The binder covers a mostly helical surface of a bacterial YHS domain protein, where a hydrophobic patch lies beside charged and polar side chains.

Target sequence: MTTDSHDPLHDNHQEGQLSMTQNHPPELQGHCPVAYFAVGEPMKGDPQFSSTHDGKVYHFANEEAKQEFDTNPDRYIPAYGGQCAFGISIDKEFEACPTNFKIIDGKLHLFLKNDETDALELWNREDEAKCLANADRHWSARR

Starting nanobody (VHH): DVQLQASGGGSVQAGGSLRLSCVASQNIDKFSLLGWYRQVPGSQRERVALIFAGRETYAGSVEGRFTISRDNAKNSIYLQMNNLKPEDSAVYYCRADGSGAYWGQGTQVTVSS

Here is the predicted structure of the unmutated complex.
């Protein structure tokens, strides 16, 4: 008849696991890093297909994409830690939009996009070789 | 359609200061990028100073000497240039960008040693 009311208590041994899970959101807002190359489009991954690489969590569209990433992670990890490449080229960090991307010299580059700004359009109106050189210089300096 | 009118260039001795102004024909708060670029003959335009998404950035060669600013009420973008050096000599162009790029006509800065 009536089910027991559930009162989820935050137990101290369970709270630590929940906090760690909530503090490690997937890269690319859960988009599959392989799909950009395999299909040429951004695709949301499924959390059941997941890997951790260098302390960062990635989700994949399917098991085959996960296996490809696990074998060749450096092929698919986005440039500049997944931050806006235009932003890094001007030495500023901006959260990128996972659907605003460009593959350049075999690497995934991501760009800020919101209602007011499209950094990929700005990037394409610049000298790409100079933007890349500036971004690489600034990114190297952050290490 | 947006028109940008740049001014304030001129000749100064090394160590001097200049202030560039750029007046837009429309409200500048709608642009995601405002900035100053410069060009020496035979080279492509290079970034000098930008305001992008509310943050200011500078080329390394001018950081600490140049300051970009804006006045939305006057539809204006400024570049304060201090401790000028001969290598700062160039034509300076202002830029406003959103869904397309708009450029000023340029203003010459000449710094003599």
């Amino acid at each position: 008849m009536t089910t027991d009311s559930h009162d989820p208590l935050h137990d101290n041994h369970q709270e630590g696991q929940l906090s760690m899970t909530q503090n490690h959101p997937p890269e690319l807002q859960g988009h599959c890093p392989v799909a950009y190359f395999a299909v040429g489009e951004p695709m949301k991954g499924d959390p059941q297909f997941s890997s951790t690489h260098d302390g960062k969590v990635y989700h994949f569209a399917n098991e085959e994409a996960k296996q490809e990433f696990d074998t060749n992670p450096d092929r698919y990890i986005p440039a500049y830690g997944g931050q806006c490449a235009f932003g890094i080229s001007i030495d500023k960090e901006f959260e990128a939009c996972p659907t605003n991307f460009k593959i350049i010299d075999g690497k995934l580059h991501l760009f800020l996009k919101n209602d007011e700004t499209d950094a990929l359009e700005l990037w394409n109106r610049e000298d790409e070789a100079k933007c890349l050189a500036n971004a690489d210089r600034h990114w190297s300096a952050r290490r | 359609d947006v028109q940008l009118q740049a001014s304030g260039g001129g000749s100064v001795q090394a160590g001097g200061s200049l202030r560039l102004s750029c007046v837009a024909s429309q409200n500048i708060d709608k642009f995601s990028l405002l900035g100053w670029y410069r060009q020496v003959p035979g080279s492509q335009r290079e970034r000098v100073a930008l305001i992008f998404a509310g943050r200011e950035t500078y080329a390394g060669s001018v950081e600490g000497r140049f300051t970009i600013s804006r006045d939305n009420a006057k539809n204006s973008i400024y570049l304060q240039m201090n401790n000028l050096k001969p290598e700062d000599s160039a034509v300076y162009y202002c830029r406003a960008d959103g869904s397309g790029a708009y450029w000023g006509q340029g203003t010459q800065v000449t710094v003599s040693s």

Structures and outcomes here are computed predictions, not measurements. Numbering is sequential along each chain, without an antibody scheme. Every change is made to the binder, and each variant builds on and is compared with the incumbent, the best design so far.

## Variant 1: position 55

Q: In CDR2, R55 rests against target K92 and F94 and hydrogen-bonds to the backbone of target E93. Does R55D compromise binding relative to the starting design?

A: No, it is a predicted improvement, and becomes the incumbent. D55 touches only K92, while binder S32 gains a hydrogen bond to target T117. Removing a positive charge beside the lysine probably helps.

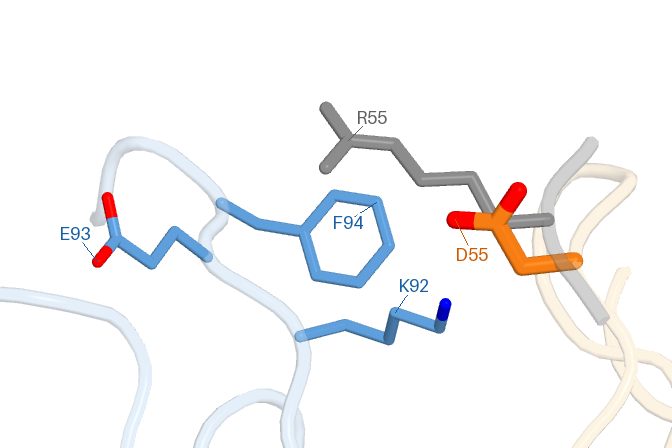
R55D beside target K92, E93 and F94, with the old side chain gray, the new one orange and target residues blue. Each close-up shows one of several predicted models, with close polar atoms joined by dashes; some don't hold up in repeat predictions, and the text doesn't count them.

## Variant 2: position 55

Q: D55 leans on target K92. Does binding get worse or better with D55S?

A: Most likely neither, by prediction, so D55 stays. Serine also touches K92, suggesting that a negative charge is unnecessary here.

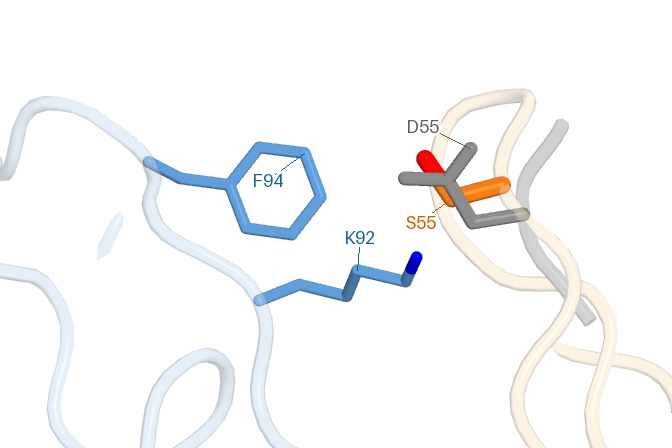
D55S with target K92 and F94.

## Variant 3: position 52

Q: F52 in CDR2 nestles among target F86, I90, F94, T117 and L122. Is F52A a good or bad idea for binding?

A: A bad idea; predicted binding drops. Alanine only grazes I90 and F94, presumably leaving bare the hydrophobic surface that the ring covered.

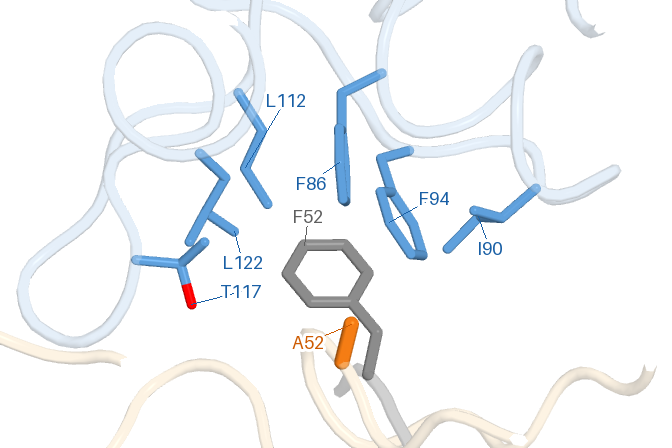
F52A amid target F86, I90, F94 and L122.

## Variant 4: position 32

Q: S32 in CDR1 touches and hydrogen-bonds to target T117. Is S32I deleterious to binding?

A: Yes, severely so in the prediction. No reliable bound arrangement emerges, so there are no new contacts to inspect. A bulky, branched side chain may not fit here.

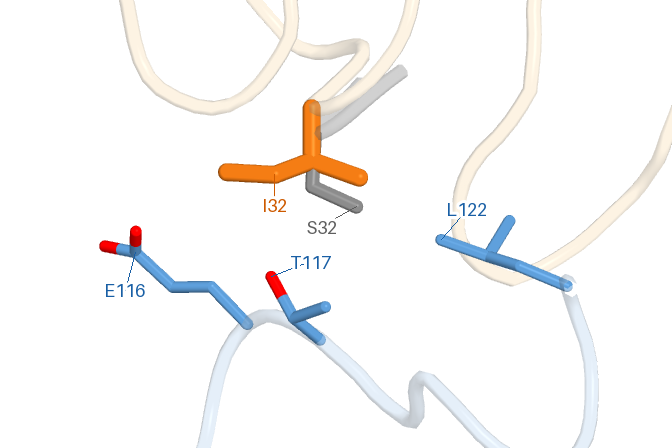
S32I near target E116, T117 and L122.

## Variant 5: position 53

Q: A53 in CDR2 touches only target F94. Which label suits A53Q: beneficial, detrimental or neutral?

A: Beneficial, by a large predicted margin, and the incumbent now carries R55D+A53Q. Glutamine keeps F94, reaches target L112 and hydrogen-bonds to target N114 and T117. Its length and amide tip appear to suit this boundary between greasy and polar surface.

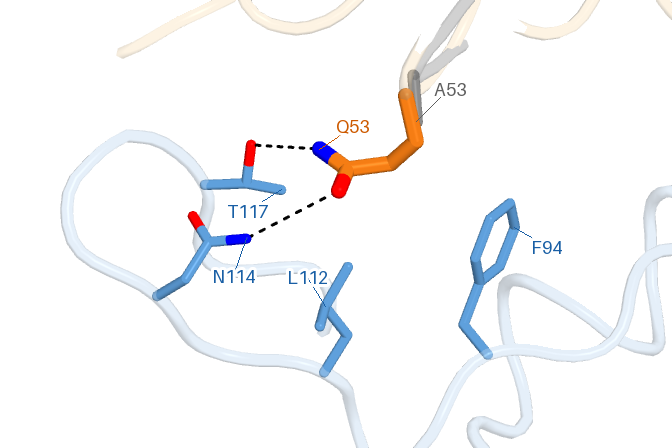
A53Q with target F94, L112, N114 and T117.

## Variant 6: positions 52, 53 and 55

Q: F52 covers the target's hydrophobic patch, Q53 bonds to target N114 and T117, and D55 touches target K92. True or false: F52Y+Q53A+D55R makes a weaker binder?

A: True, it is predicted to be weaker. Tyrosine keeps the ring's contacts and adds a hydrogen bond to T117, but Q53's bonds vanish and a positive charge returns beside K92. Undoing both earlier gains could explain the loss, leaving tyrosine's own effect unknown.

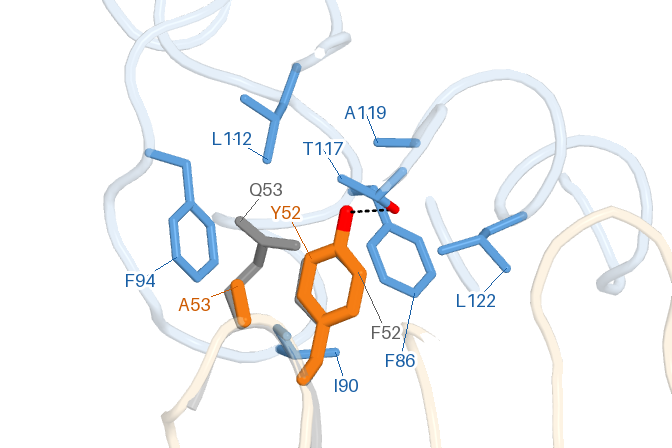
F52Y and Q53A among target F86, I90, F94 and T117.

## Variant 7: positions 32, 33 and 97

Q: S32 touches target T117, L33 meets target F86 and L122, and CDR3's D97 forms a salt bridge with target R125. Does S32I+L33R+D97V compromise binding?

A: Yes, heavily, according to the prediction, which finds no dependable complex. S32I did this alone before, so the costs of putting arginine against hydrophobic surface and deleting a salt bridge cannot be separated out.

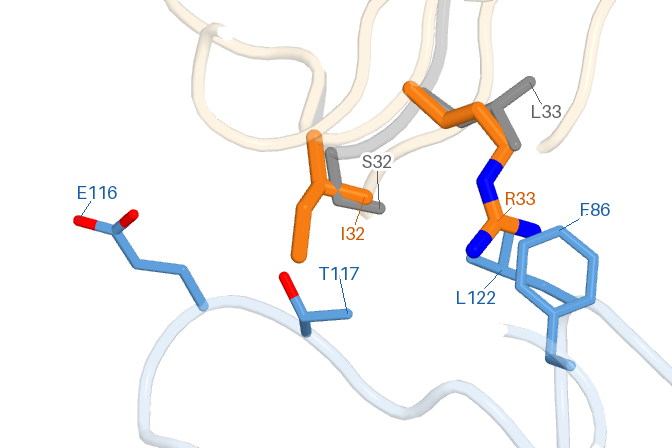
S32I and L33R overlaid on the incumbent's pose, near target F86, T117 and L122.

## Variant 8: positions 53, 55 and 56

Q: Q53 bonds to target N114 and T117, D55 touches target K92, and E56 just brushes that lysine. Does binding get worse or better with Q53A+D55V+E56I?

A: Much worse, the prediction suggests. V55 touches target K92 and F94, and I56 remains peripheral. Losing the glutamine's hydrogen bonds is a plausible cause, though the other changes may contribute.

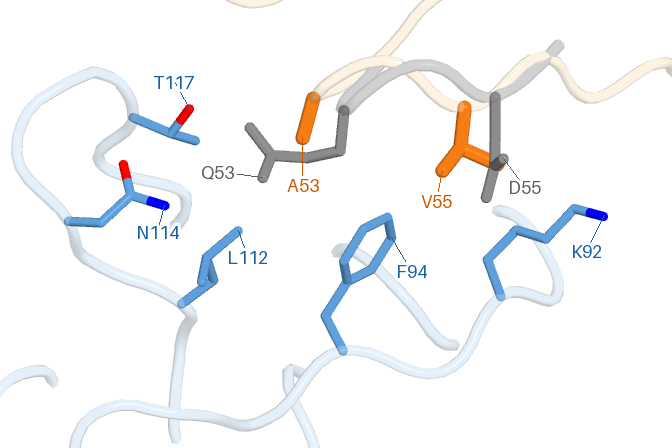
Q53A and D55V with target K92, F94, N114 and T117.

## Variant 9: position 50

Q: L50 in CDR2 makes only glancing contact with target I90. L50P: good idea or bad?

A: Bad; computed binding falls. Proline is just as peripheral, but binder Q53 loses its bond to target N114. In this background, the constrained backbone may shift CDR2.

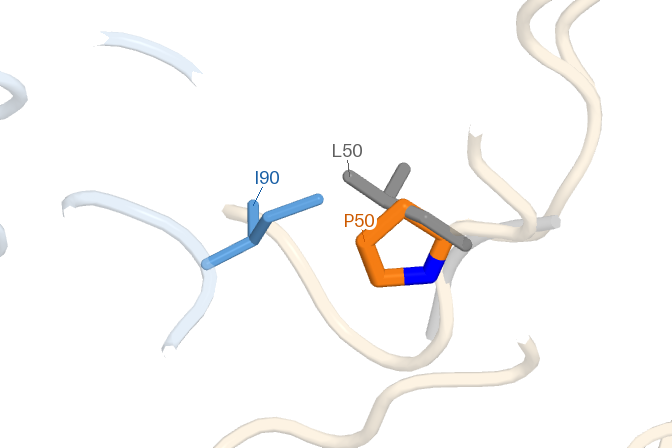
L50P beside target I90.

## Variant 10: position 33

Q: L33 in CDR1 lies against target F86 and L122. Is L33F deleterious to binding?

A: Yes, it is predicted to be deleterious. Phenylalanine keeps both partners, but binder R47 loses its hydrogen bonds to target S89, and Q53 its bond to target N114. The larger ring may nudge the binder out of position.

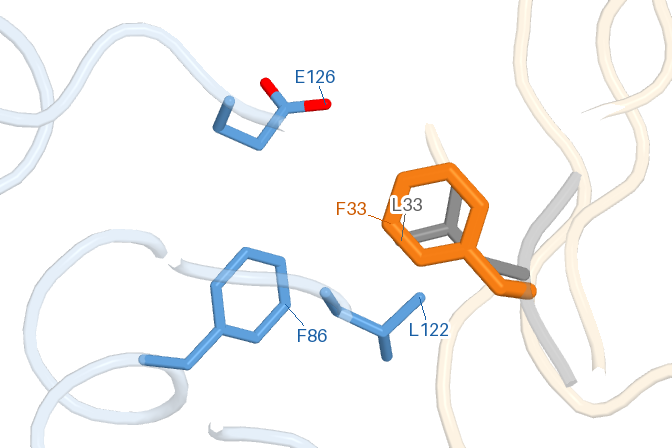
L33F with target F86, L122 and E126.

## Variant 11: positions 50, 98 and 101

Q: L50 skims target I90. In CDR3, G98's backbone hydrogen-bonds to target R125, which A101 hardly reaches. Is L50P+G98A+A101T beneficial, detrimental or neutral?

A: Beneficial in the prediction, and all three changes join the incumbent. The new residues scarcely contact the target. However, binder S32, F52 and D55 gain contact with target L122, A119 and F94 respectively, and binder R95 no longer crowds the like-charged R125. A subtle reseating may be responsible. No single change can take the credit, and L50P alone was unfavorable.

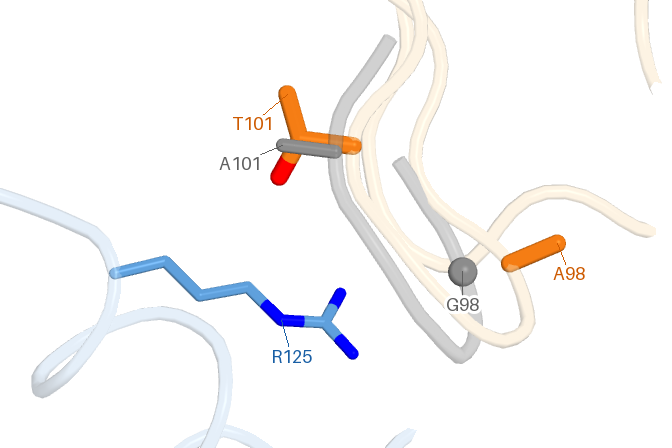
G98A and A101T near target R125.

## Variant 12: positions 52, 97 and 101

Q: F52 covers the hydrophobic patch, D97 pairs with target R125, and T101 brushes that arginine. True or false: F52L+D97E+T101E weakens binding?

A: True, predicted binding is far weaker, with no trustworthy docked structure. Leucine may underfill the patch, but either glutamate could also be responsible.

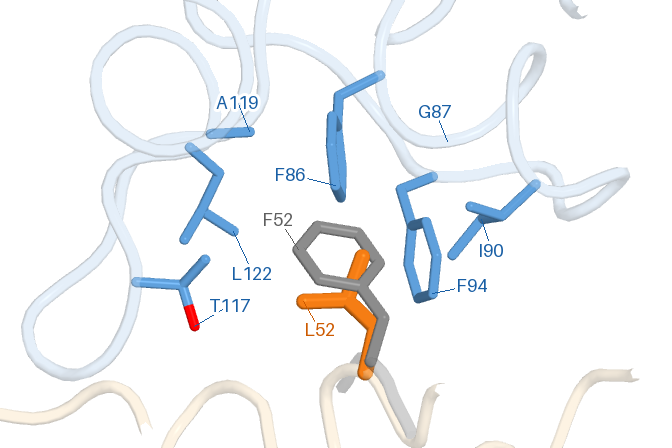
F52L amid target F86, I90, F94 and L122.

## Variant 13: position 97

Q: D97 rests on target L122 and pairs with target R125. Does D97E compromise binding?

A: Yes, and the predicted loss is large. Glutamate keeps both interactions, yet binder S99 loses its backbone hydrogen bond to R125, and S32 and F52 part from target L122 and A119 respectively. One extra methylene apparently preserves the salt bridge at its neighbors' expense.

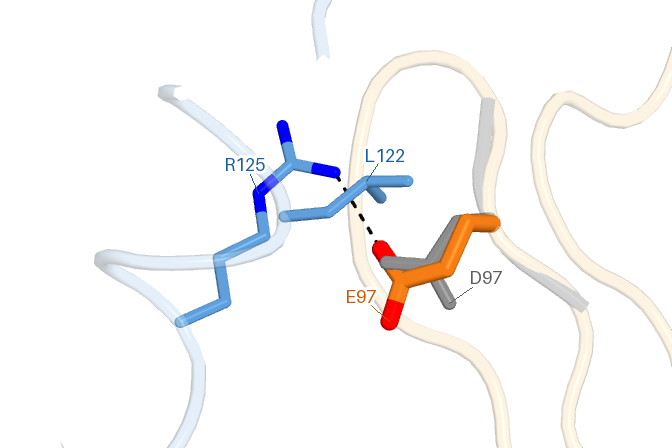
D97E with target L122 and R125.

## Variant 14: position 53

Q: Q53 touches target F94 and L112 and bonds to target N114 and T117. Does binding get worse or better with Q53A?

A: Far worse, by prediction. Alanine retains only F94. This single reversal mirrors variant 5, supporting the inference that glutamine's reach and hydrogen bonds matter.

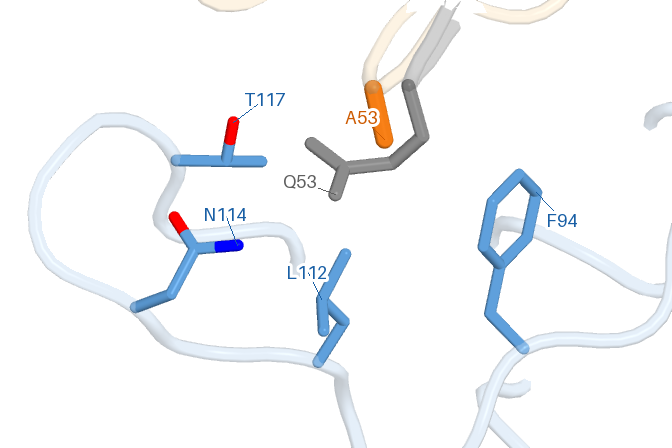
Q53A with target F94, L112, N114 and T117.

## Variant 15: position 55

Q: D55 now sits against target F94. Is D55E a good or bad idea?

A: Neither, really. Predicted binding holds steady, and D55 stays. Glutamate keeps F94 and adds a salt bridge to target K92, perhaps too exposed to water to pay off.

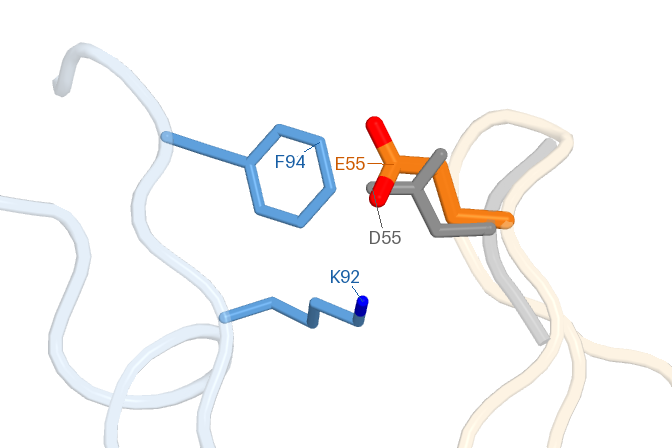
D55E beside target K92 and F94.

## Variant 16: positions 32, 50 and 99

Q: S32 touches target T117 and L122, P50 grazes target I90, and S99's backbone bonds to target R125. Is S32V+P50L+S99P deleterious?

A: Yes, strongly, as modelled. Valine keeps serine's partners and leucine meets I90, but P99 has no lasting target contact, and binder R47 packs less closely. Proline may distort CDR3 and valine may crowd its site; their shares are unresolved.

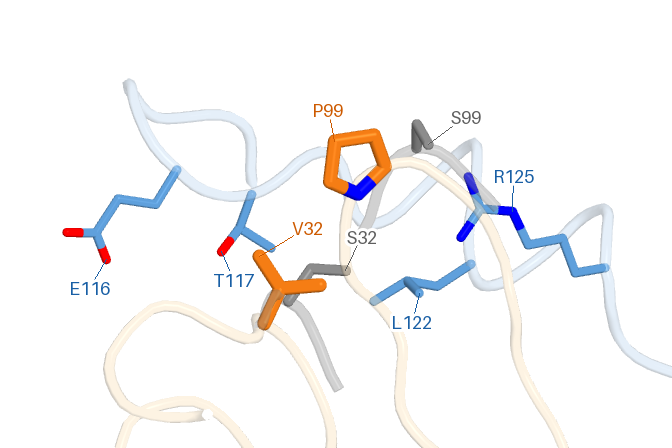
S32V and S99P near target T117, L122 and R125.

## Variant 17: positions 30, 33 and 95

Q: K30 has no consistent target contact, L33 meets target F86 and L122, and CDR3's R95 pairs with target E126. Is K30H+L33K+R95K beneficial, detrimental or neutral?

A: Highly detrimental in the prediction, which yields no convincing binding mode. Burying a charge at position 33 is one suspect, and altering the salt bridge is another.

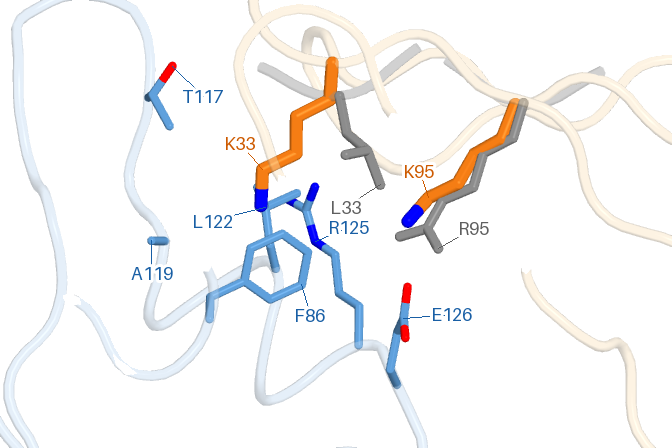
L33K and R95K overlaid on the incumbent's pose, near target F86, L122 and E126.

## Variant 18: position 95

Q: R95 forms a salt bridge with target E126. True or false: R95L makes a weaker binder?

A: True, it is predicted to be much weaker. Leucine finds no stable partner, and binder S32, F52 and T57 each lose a contact. The charge pair probably helps seat the wider interface.

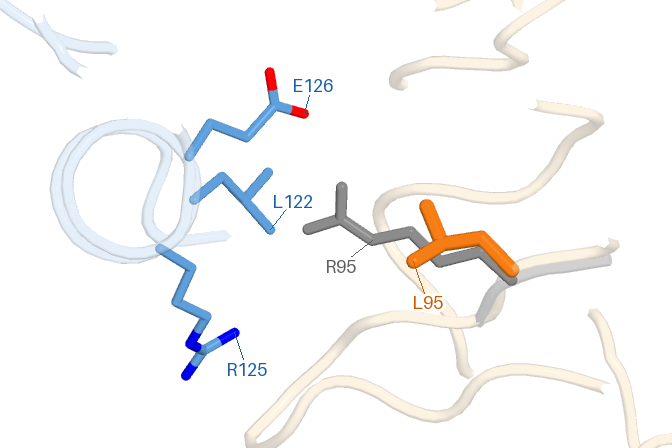
R95L near target L122, R125 and E126.

## What the target wants

The best design is variant 11, carrying L50P+A53Q+R55D+G98A+A101T. It has a confidently modelled interface and is predicted to bind far better than the start.

Final sequence: DVQLQASGGGSVQAGGSLRLSCVASQNIDKFSLLGWYRQVPGSQRERVAPIFQGDETYAGSVEGRFTISRDNAKNSIYLQMNNLKPEDSAVYYCRADASGTYWGQGTQVTVSS

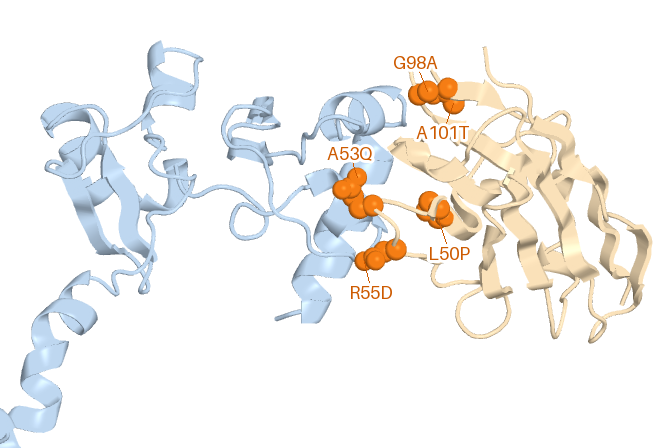
The final complex, with the target pale blue, the binder pale orange and side chains differing from the start as orange spheres.

The predictions favor fitted hydrophobic cover: binder F52 across target F86, I90, F94 and L122, with L33 alongside and a small serine at 32. They favor Q53 reaching target N114 and T117, and two salt bridges, binder R95 to target E126 and the short D97 to target R125. Framework Y37 and R47 also engage E126, though neither is varied. Position 55 accepts aspartate, serine or glutamate, with arginine less favored.

The predictions argue against adding bulk at 32 or 33, shrinking 52 or 53 to alanine, lengthening D97 or making R95 hydrophobic. Charges at 33 are suspect but tested only in combination, and P50 is supported only together with A98 and T101.